Substitutions in a minibinder for a head-tail connector protein

The target was the head-tail connector protein from Mesotoga, possibly just one domain of it: MNWRAIEEGTTEPVSVSEAKDHMRITHTEEDALISSLITAARSYAEDFTRRSLITRTAEVLLDEFPEDEIWLPYMPVTSVTSIKYTDYEDTETTLDSADYIVDTYSRPPRIVCAYGETWPADTLRPINGVAIRYECGGSVPEPIKQGILMHVAHLYEHREAVYTGYTLITTMPLGLEALYWPFRVWGW

The starting binder was: DKMEETLEIVSELLEEYPGNKALRLFYDTVLKYYDKRDKLSKRKIERFYEGAQYVKKAAKREANR

Co-folded model of the target and the binder:
């Protein structure tokens, strides 16, 4: 399974202004730094929780259709744009959306065949024969938002420190992962 | 009940780390869900408990460093 972001939203879960208010910073001289710390903290939270915390157009590439359900990484999934498959002669076909059902309630989200349908039996090209394009992300639980603010403040506080210990490698305050834990997507 | 155990674990951690904002927020979050725990799935309750156990282990490693 190969996953990629096709397009990423630009709205972070917290703004530079919100981060500055949290840290009581009133100048604008470090706004670019703070913006990059927000991205780092958000990326960590996404990785830990298996949630997309910004809006994304994503694509999953499979070599073949599975027997049963197709699982989609990163939640929430808001819509499936298309399922396409490419046969051994490089002919691409788009599945009719009536042939499948998207379950955005399961964790992780999944796609199943509609009643009475099966996945195509066509001989596909050897790699990446199936492409699923979908929309995901943008929902940010309040505790994750607050955790990101705390994580940014931690990174900012240590921005000039020269440390070689693994405390800098983890780059987070004690208790942050517990805060994120109830929002993790299990099954990955 | 596991939500009561979760509150006890985090309360003990807050005694050891009284200024820890993440632990305070976690405690407040658990308390908010405790007030409506009869509406929570068993899975959600277990996740709160697992989070508390995870940070308890992390605090032990920090203390032993």
């Amino acid at each position: 399974m190969n996953w990629r972001a096709i397009e990423e939203g630009t709205t972070e879960p917290v703004s530079v202004s919100e981060a500055k208010d949290h840290m009581r910073i009133t100048h604008t001289e470090e706004d670019a730094l703070i913006s990059s710390l927000i991205t780092a903290a958000r990326s960590y939270a996404e990785d830990f929780t298996r949630r997309s915390l910004i809006t994304r157009t994503a694509e999953v590439l499979l070599d073949e259709f599975p027997e049963d359900e197709i699982w989609l990484p990163y939640m929430p999934v808001t819509s499936v744009t298309s399922i396409k498959y490419t046969d051994y002669e490089d002919t691409e076909t788009t599945l009719d959306s009536a042939d499948y059902i998207v379950d955005t309630y399961s964790r992780p989200p999944r796609i199943v065949c509609a009643y009475g349908e099966t996945w195509p039996a066509d001989t596909l090209r050897p790699i990446n024969g199936v492409a699923i394009r979908y929309e995901c992300g943008g929902s940010v639980p309040e505790p994750i938002k607050q955790g990101i603010l705390m994580h940014v403040a931690h990174l900012y506080e240590h921005r000039e420190a020269v440390y070689t210990g693994y405390t800098l490698i983890t780059t987070m305050p004690l208790g942050l992962e517990a805060l994120y834990w109830p929002f993790r997507v299990w099954g990955w | 009940d596991k939500m009561e155990e979760t509150l006890e674990i985090v309360s003990e951690l807050l005694e050891e780390y009284p200024g820890n904002k993440a632990l305070r927020l976690f405690y407040d979050t658990v308390l908010k869900y405790y007030d409506k725990r009869d509406k929570l799935s068993k899975r959600k309750i277990e996740r709160f408990y697992e989070g508390a156990q995870y940070v308890k282990k992390a605090a032990k490693r920090e203390a032993n460093r």

All structures and effects described here are computed predictions, not measurements, and real binding may differ.

Design 1. With Leu23 to Lys and Arg65 to Met, predicted binding was far weaker than that of the starting binder, which remained the current lead. Leu23, in helix 2, had rested against the target's Gly175, while Arg65 had no steady contact. The variant could not be placed reliably on the target. A charge in place of that nonpolar contact may have been costly, though the substitutions were not separated.

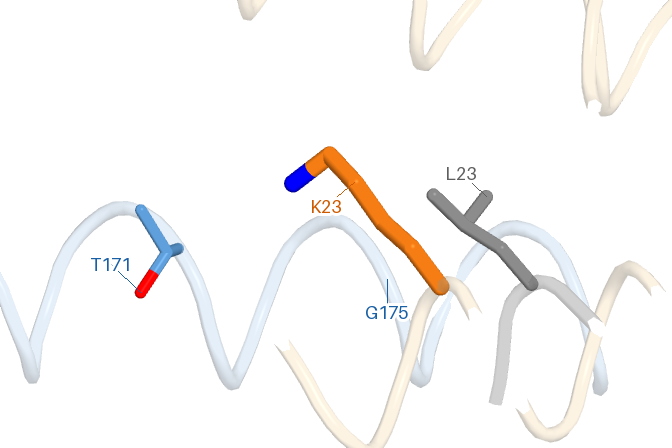
Leu23 to Lys near the target's Thr171 and Gly175, with the old side chain gray, the new one orange and target residues blue. These views use one predicted model apiece and draw its polar contacts as dashes; the text follows the consensus of the predictions, so the two can differ.

Design 2. Carrying Lys21 to Ile and Leu25 to Lys, the binder was expected to hold less tightly than the current lead. In helix 2, Lys21 had touched the target's Met150, and Leu25 had nestled against its Gln146, Met150 and Leu179. No dependable pose emerged. That largely greasy patch would plausibly reject a lysine.

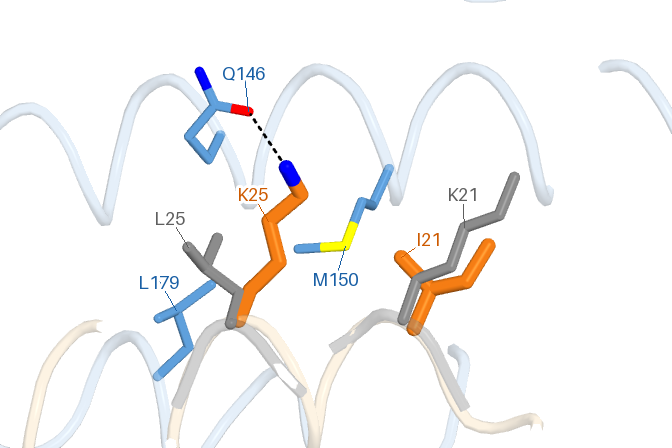
Leu25 to Lys and Lys21 to Ile, with the target's Gln146, Met150 and Leu179.

Design 3. Here Leu25 to Tyr and Tyr54 to Ala lowered predicted binding, and the binder's position became uncertain. Tyrosine may have been too bulky for the leucine's site. Meanwhile, alanine removed a ring in helix 3 that had lain against the target's Glu177 and Trp181. Either could explain the loss.

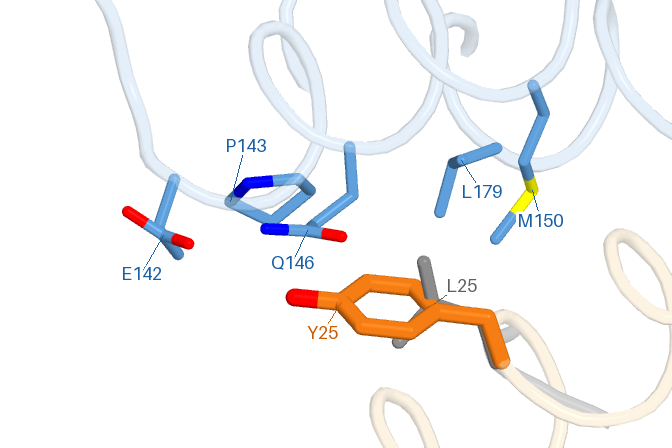
Leu25 to Tyr, with the target's Glu142, Pro143, Gln146, Met150 and Leu179.

Design 4. For Gly51 to Pro, the prediction was a loss of affinity. Gly51, in helix 3, had only grazed the target's Ala178 and Trp181, and the variant found no convincing pose. Proline lacks the backbone hydrogen that a helix needs, so it may have distorted this one or crowded the target.

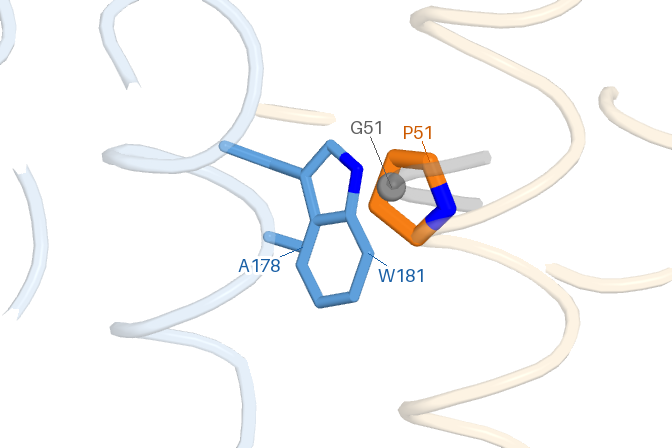
Gly51 to Pro, with the target's Ala178 and Trp181.

Design 5. With Leu25 to Ile and Arg65 to Ile, modelled binding was weaker than the current lead's, and the placement was unreliable. Since Arg65 had no lasting contact, suspicion fell on position 25. Isoleucine is as greasy as leucine but branches nearer the backbone, so shape may have mattered against the target's Met150 and Leu179.

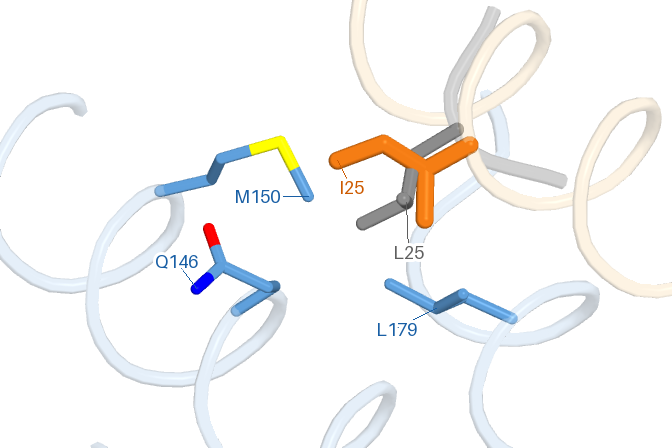
Leu25 to Ile, with the target's Gln146, Met150 and Leu179.

Design 6. The variant with Phe48 to Asp and Tyr54 to Val was predicted to bind far less tightly, and had no trustworthy pose. These helix 3 rings had covered the target's Pro182 and its Glu177 and Trp181, respectively. A small acid and a short branched side chain probably could not replace those broad surfaces.

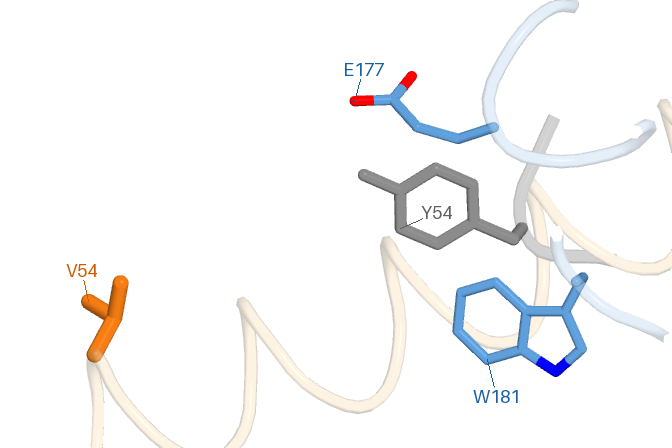
Tyr54 to Val, laid onto the earlier design's pose, with the target's Glu177 and Trp181.

Design 7. Here Ala22 to Phe raised predicted binding, and this design became the current lead. The alanine, in helix 2, had reached only the target's Gly175. The phenylalanine kept that contact and added Met150, His151, His154, Pro173 and Leu176, apparently filling a hollow that a methyl group had left empty. The gain came even though the binder's Arg47 lost touch with the target's Trp186.

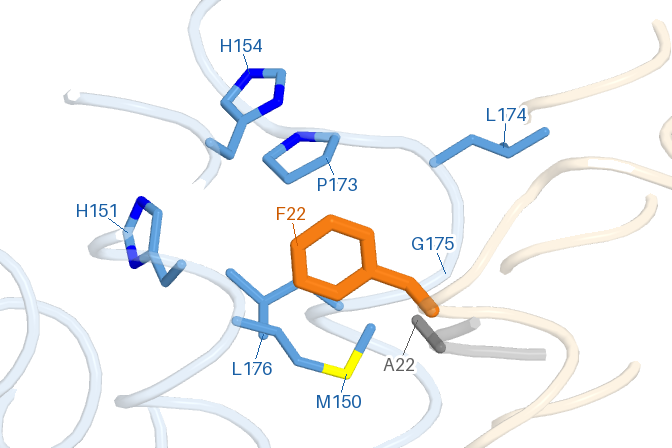
Ala22 to Phe, with the target's Met150, His151, His154 and Pro173 through Leu176.

Design 8. For Gly51 to Trp with Glu62 to Leu, the computed outcome was a large loss of affinity, with no reliable pose. Glu62, in helix 3, had only brushed the target's Leu174. As with proline, position 51 may have lacked room for a side chain beside the target's Ala178 and Trp181, though this pair did not isolate that effect.

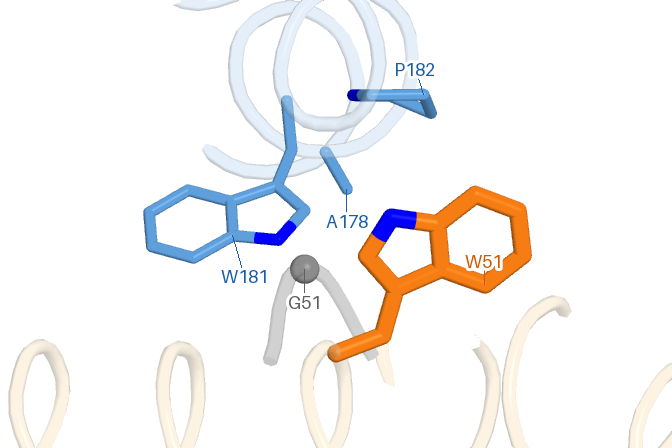
Gly51 to Trp, with the target's Ala178, Trp181 and Pro182.

Design 9. With Arg47 to Asn and Ala58 to Glu, both in helix 3, predicted binding was stronger, and the pair was carried forward. Asn47 kept the arginine's contacts with the target's Trp181 and Pro182, and also packed against and hydrogen-bonded to Trp186. Glu58 leaned on the target's Leu174, which alanine had hardly reached, although it came near the like-charged Glu177.

Elsewhere, the binder's Phe26 gained the target's Pro182, while Lys21 loosened from Met150, Phe22 left His151, and Tyr54 lost a hydrogen bond to Glu177. The added packing and new bond may have outweighed these costs, but neither substitution could be credited alone.

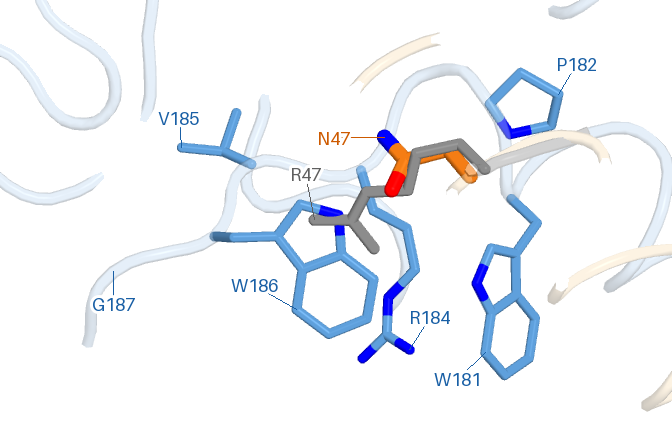
Arg47 to Asn, with the target's Trp181, Pro182 and Arg184 through Gly187.

Design 10. Carrying Glu50 to Phe and Glu58 to Thr, the binder was expected to hold far less tightly than the current lead. Phe50, in helix 3, still met the target's Trp181 but could not form the glutamate's hydrogen bond. Thr58 stayed on the target's Leu174 and removed the repulsion with Glu177. The binder's Phe22 regained the target's His151, while Phe26 lost Pro182. The missing hydrogen bond was a plausible cause, though an unproven one.

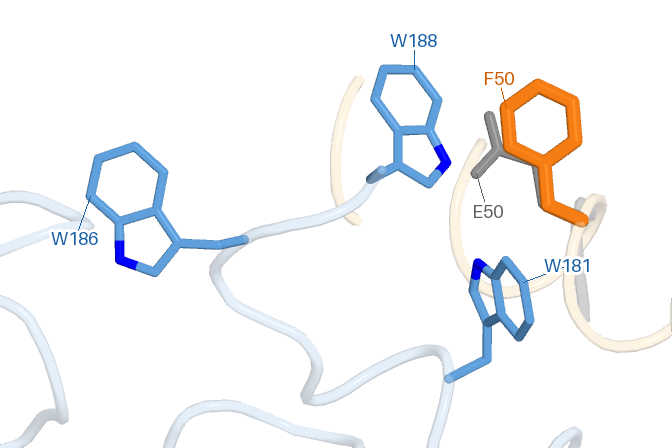
Glu50 to Phe, with the target's Trp181, Trp186 and Trp188.

Design 11. Here Asn47 to Phe and Phe48 to Asp sharply lowered predicted binding and left the pose in doubt. Phenylalanine could not supply the asparagine's hydrogen bond to the target's Trp186, and aspartate again replaced the ring on the target's Pro182. Moving the aromatic group one position along evidently did not compensate.

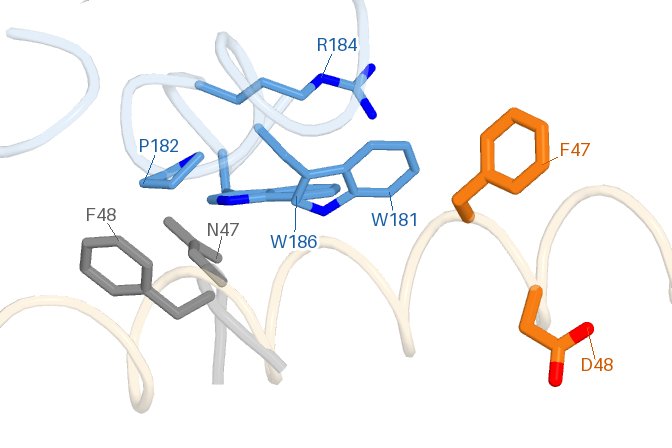
Asn47 to Phe and Phe48 to Asp, laid onto the earlier design's pose, with the target's Trp181, Pro182, Arg184 and Trp186.

Design 12. For Lys21 to Glu with Thr29 to Leu, both in helix 2, the prediction was a gain of affinity, making this the current lead. Glu21 settled against the target's Met150, which the lysine had by then only skimmed. Leu29 kept the threonine's contact with the target's Pro143 and extended to Phe183. A longer, greasier side chain would suit those nonpolar rings, although either substitution may have contributed.

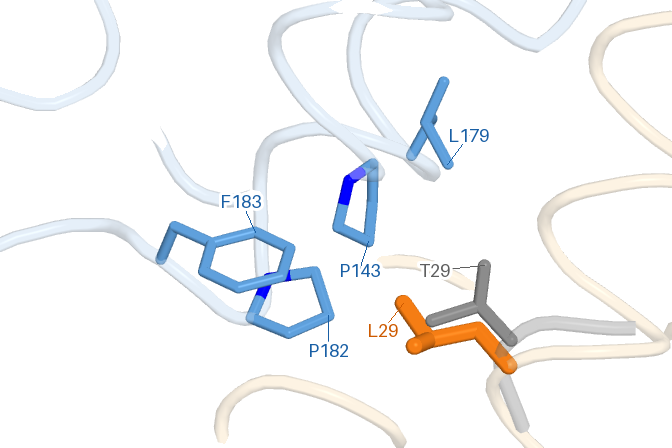
Thr29 to Leu, with the target's Pro143, Leu179, Pro182 and Phe183.

Design 13. With Glu8 to Asp, modelled binding was on par with the current lead's, and the substitution was not kept. Neither acid, in helix 1, made steady contact with the target. A hydrogen bond appeared between the binder's Glu58 and the backbone of the target's Gly175, without evident benefit.

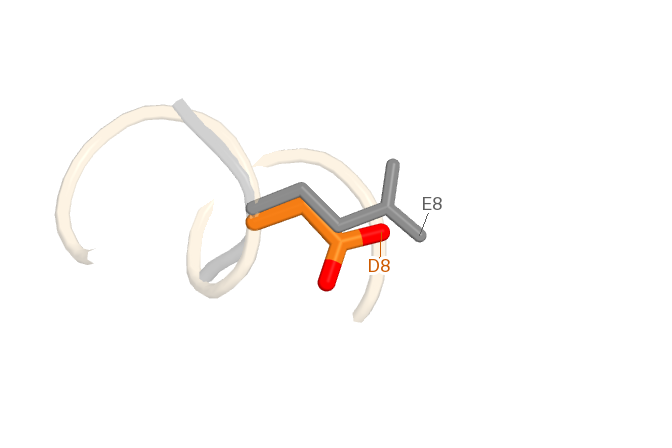
Glu8 to Asp, with no target residue close enough to be drawn.

Design 14. The variant with Tyr17 to Phe and Tyr54 to His was predicted to bind about as tightly as the current lead, which stayed in place. In its loop, Phe17 lay on the target's Leu174 as tyrosine had. His54 stayed against the target's Trp181 and exchanged packing on Glu177 for a hydrogen bond. Unlike alanine and valine, it preserved a flat ring, perhaps explaining the tolerance.

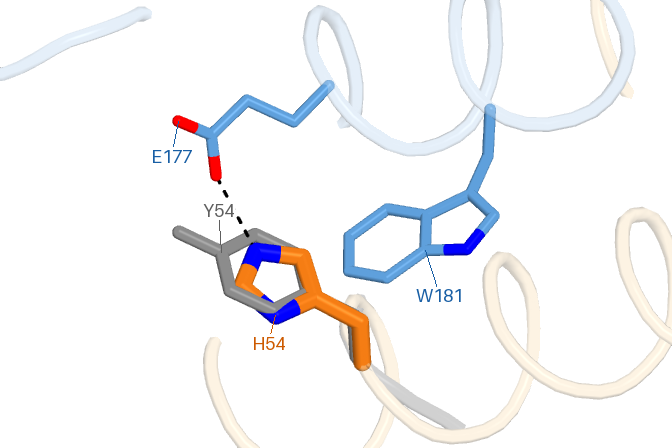
Tyr54 to His, with the target's Glu177 and Trp181.

Design 15. Here Phe48 to Tyr lowered predicted binding. The ring still sat on the target's Pro182, but the binder's Phe26 lost the target's Leu179, and Leu29 lost Phe183. The added hydroxyl may have disturbed the neighbouring nonpolar packing of helix 2.

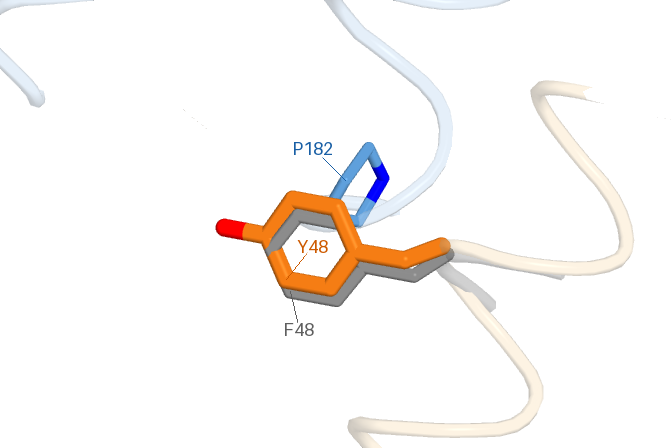
Phe48 to Tyr, with the target's Pro182.

Design 16. For Glu4 to Gln, the computed outcome was essentially unchanged affinity, so the current lead stood. This helix 1 position had no stable target contact with or without its charge. The binder's Asn47 gained a hydrogen bond to the backbone of the target's Trp181, to no clear effect.

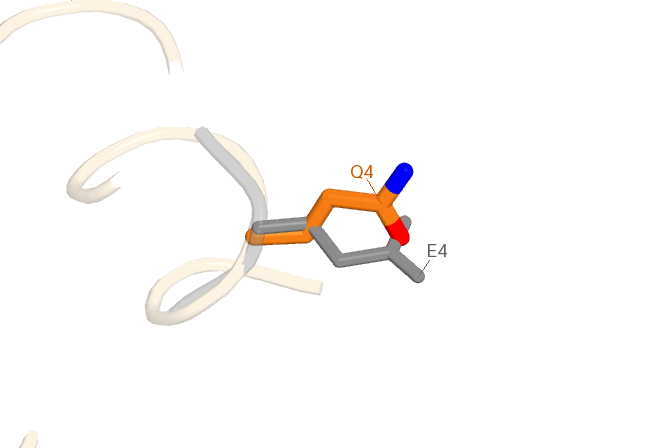
Glu4 to Gln, with no target residue near enough to be drawn.

Design 17. With Tyr17 to Phe and Lys44 to Glu, predicted binding roughly matched the current lead's, and neither was retained. Phe17 again covered the target's Leu174. In helix 3, Lys44 had hydrogen-bonded to the backbone of the target's Pro182, whereas Glu44 only grazed its Arg107. The bond seemed dispensable, unless the nearby opposite charge made up for it.

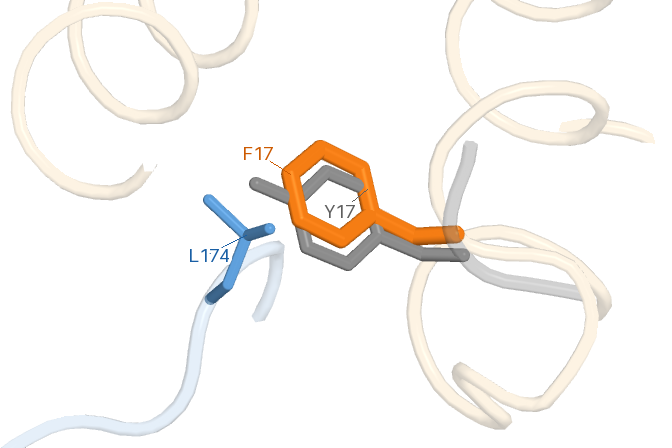
Tyr17 to Phe, with the target's Leu174.

The best binder overall was design 12, with a confidently modelled interface and predicted binding far stronger than at the start. It carried Lys21 to Glu, Ala22 to Phe, Thr29 to Leu, Arg47 to Asn and Ala58 to Glu: DKMEETLEIVSELLEEYPGNEFLRLFYDLVLKYYDKRDKLSKRKIENFYEGAQYVKKEAKREANR

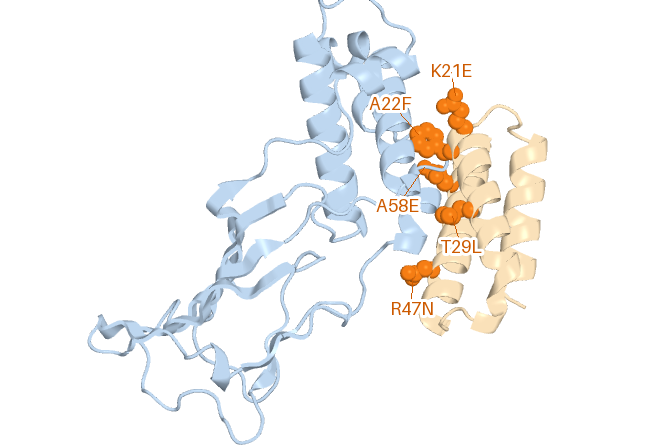
The whole final complex, with the target pale blue, the binder pale orange and side chains that differ from the start as orange spheres.

For this target, the predictions favored a largely nonpolar face on the binder's helix 2. That meant phenylalanine at 22 against the target's Met150 and Pro173, leucine at 25 and phenylalanine at 26 against Leu179, and leucine at 29 against Pro143 and Phe183. Only the gain at 22 was isolated.

Along helix 3, they favored phenylalanine at 48 on the target's Pro182, glycine at 51, and a ring at 54 on Trp181. Polar side chains at 47 and 50 supplied hydrogen bonds to the target's Trp186 and Trp181. The target's Leu174 was surrounded by the binder's Val55, Glu58, Ala59 and a ring at 17, with Asn20 bonding to its backbone.

The predictions disfavored proline at 51 and even an added hydroxyl at 48. Less certainly, since these came in pairs, they argued against lysine at 23, replacing Leu25, aspartate at 48, phenylalanine at 47 or 50, bulk at 51 and small side chains at 54. Mild substitutions at 4 and 8, away from the target, offered no predicted advantage.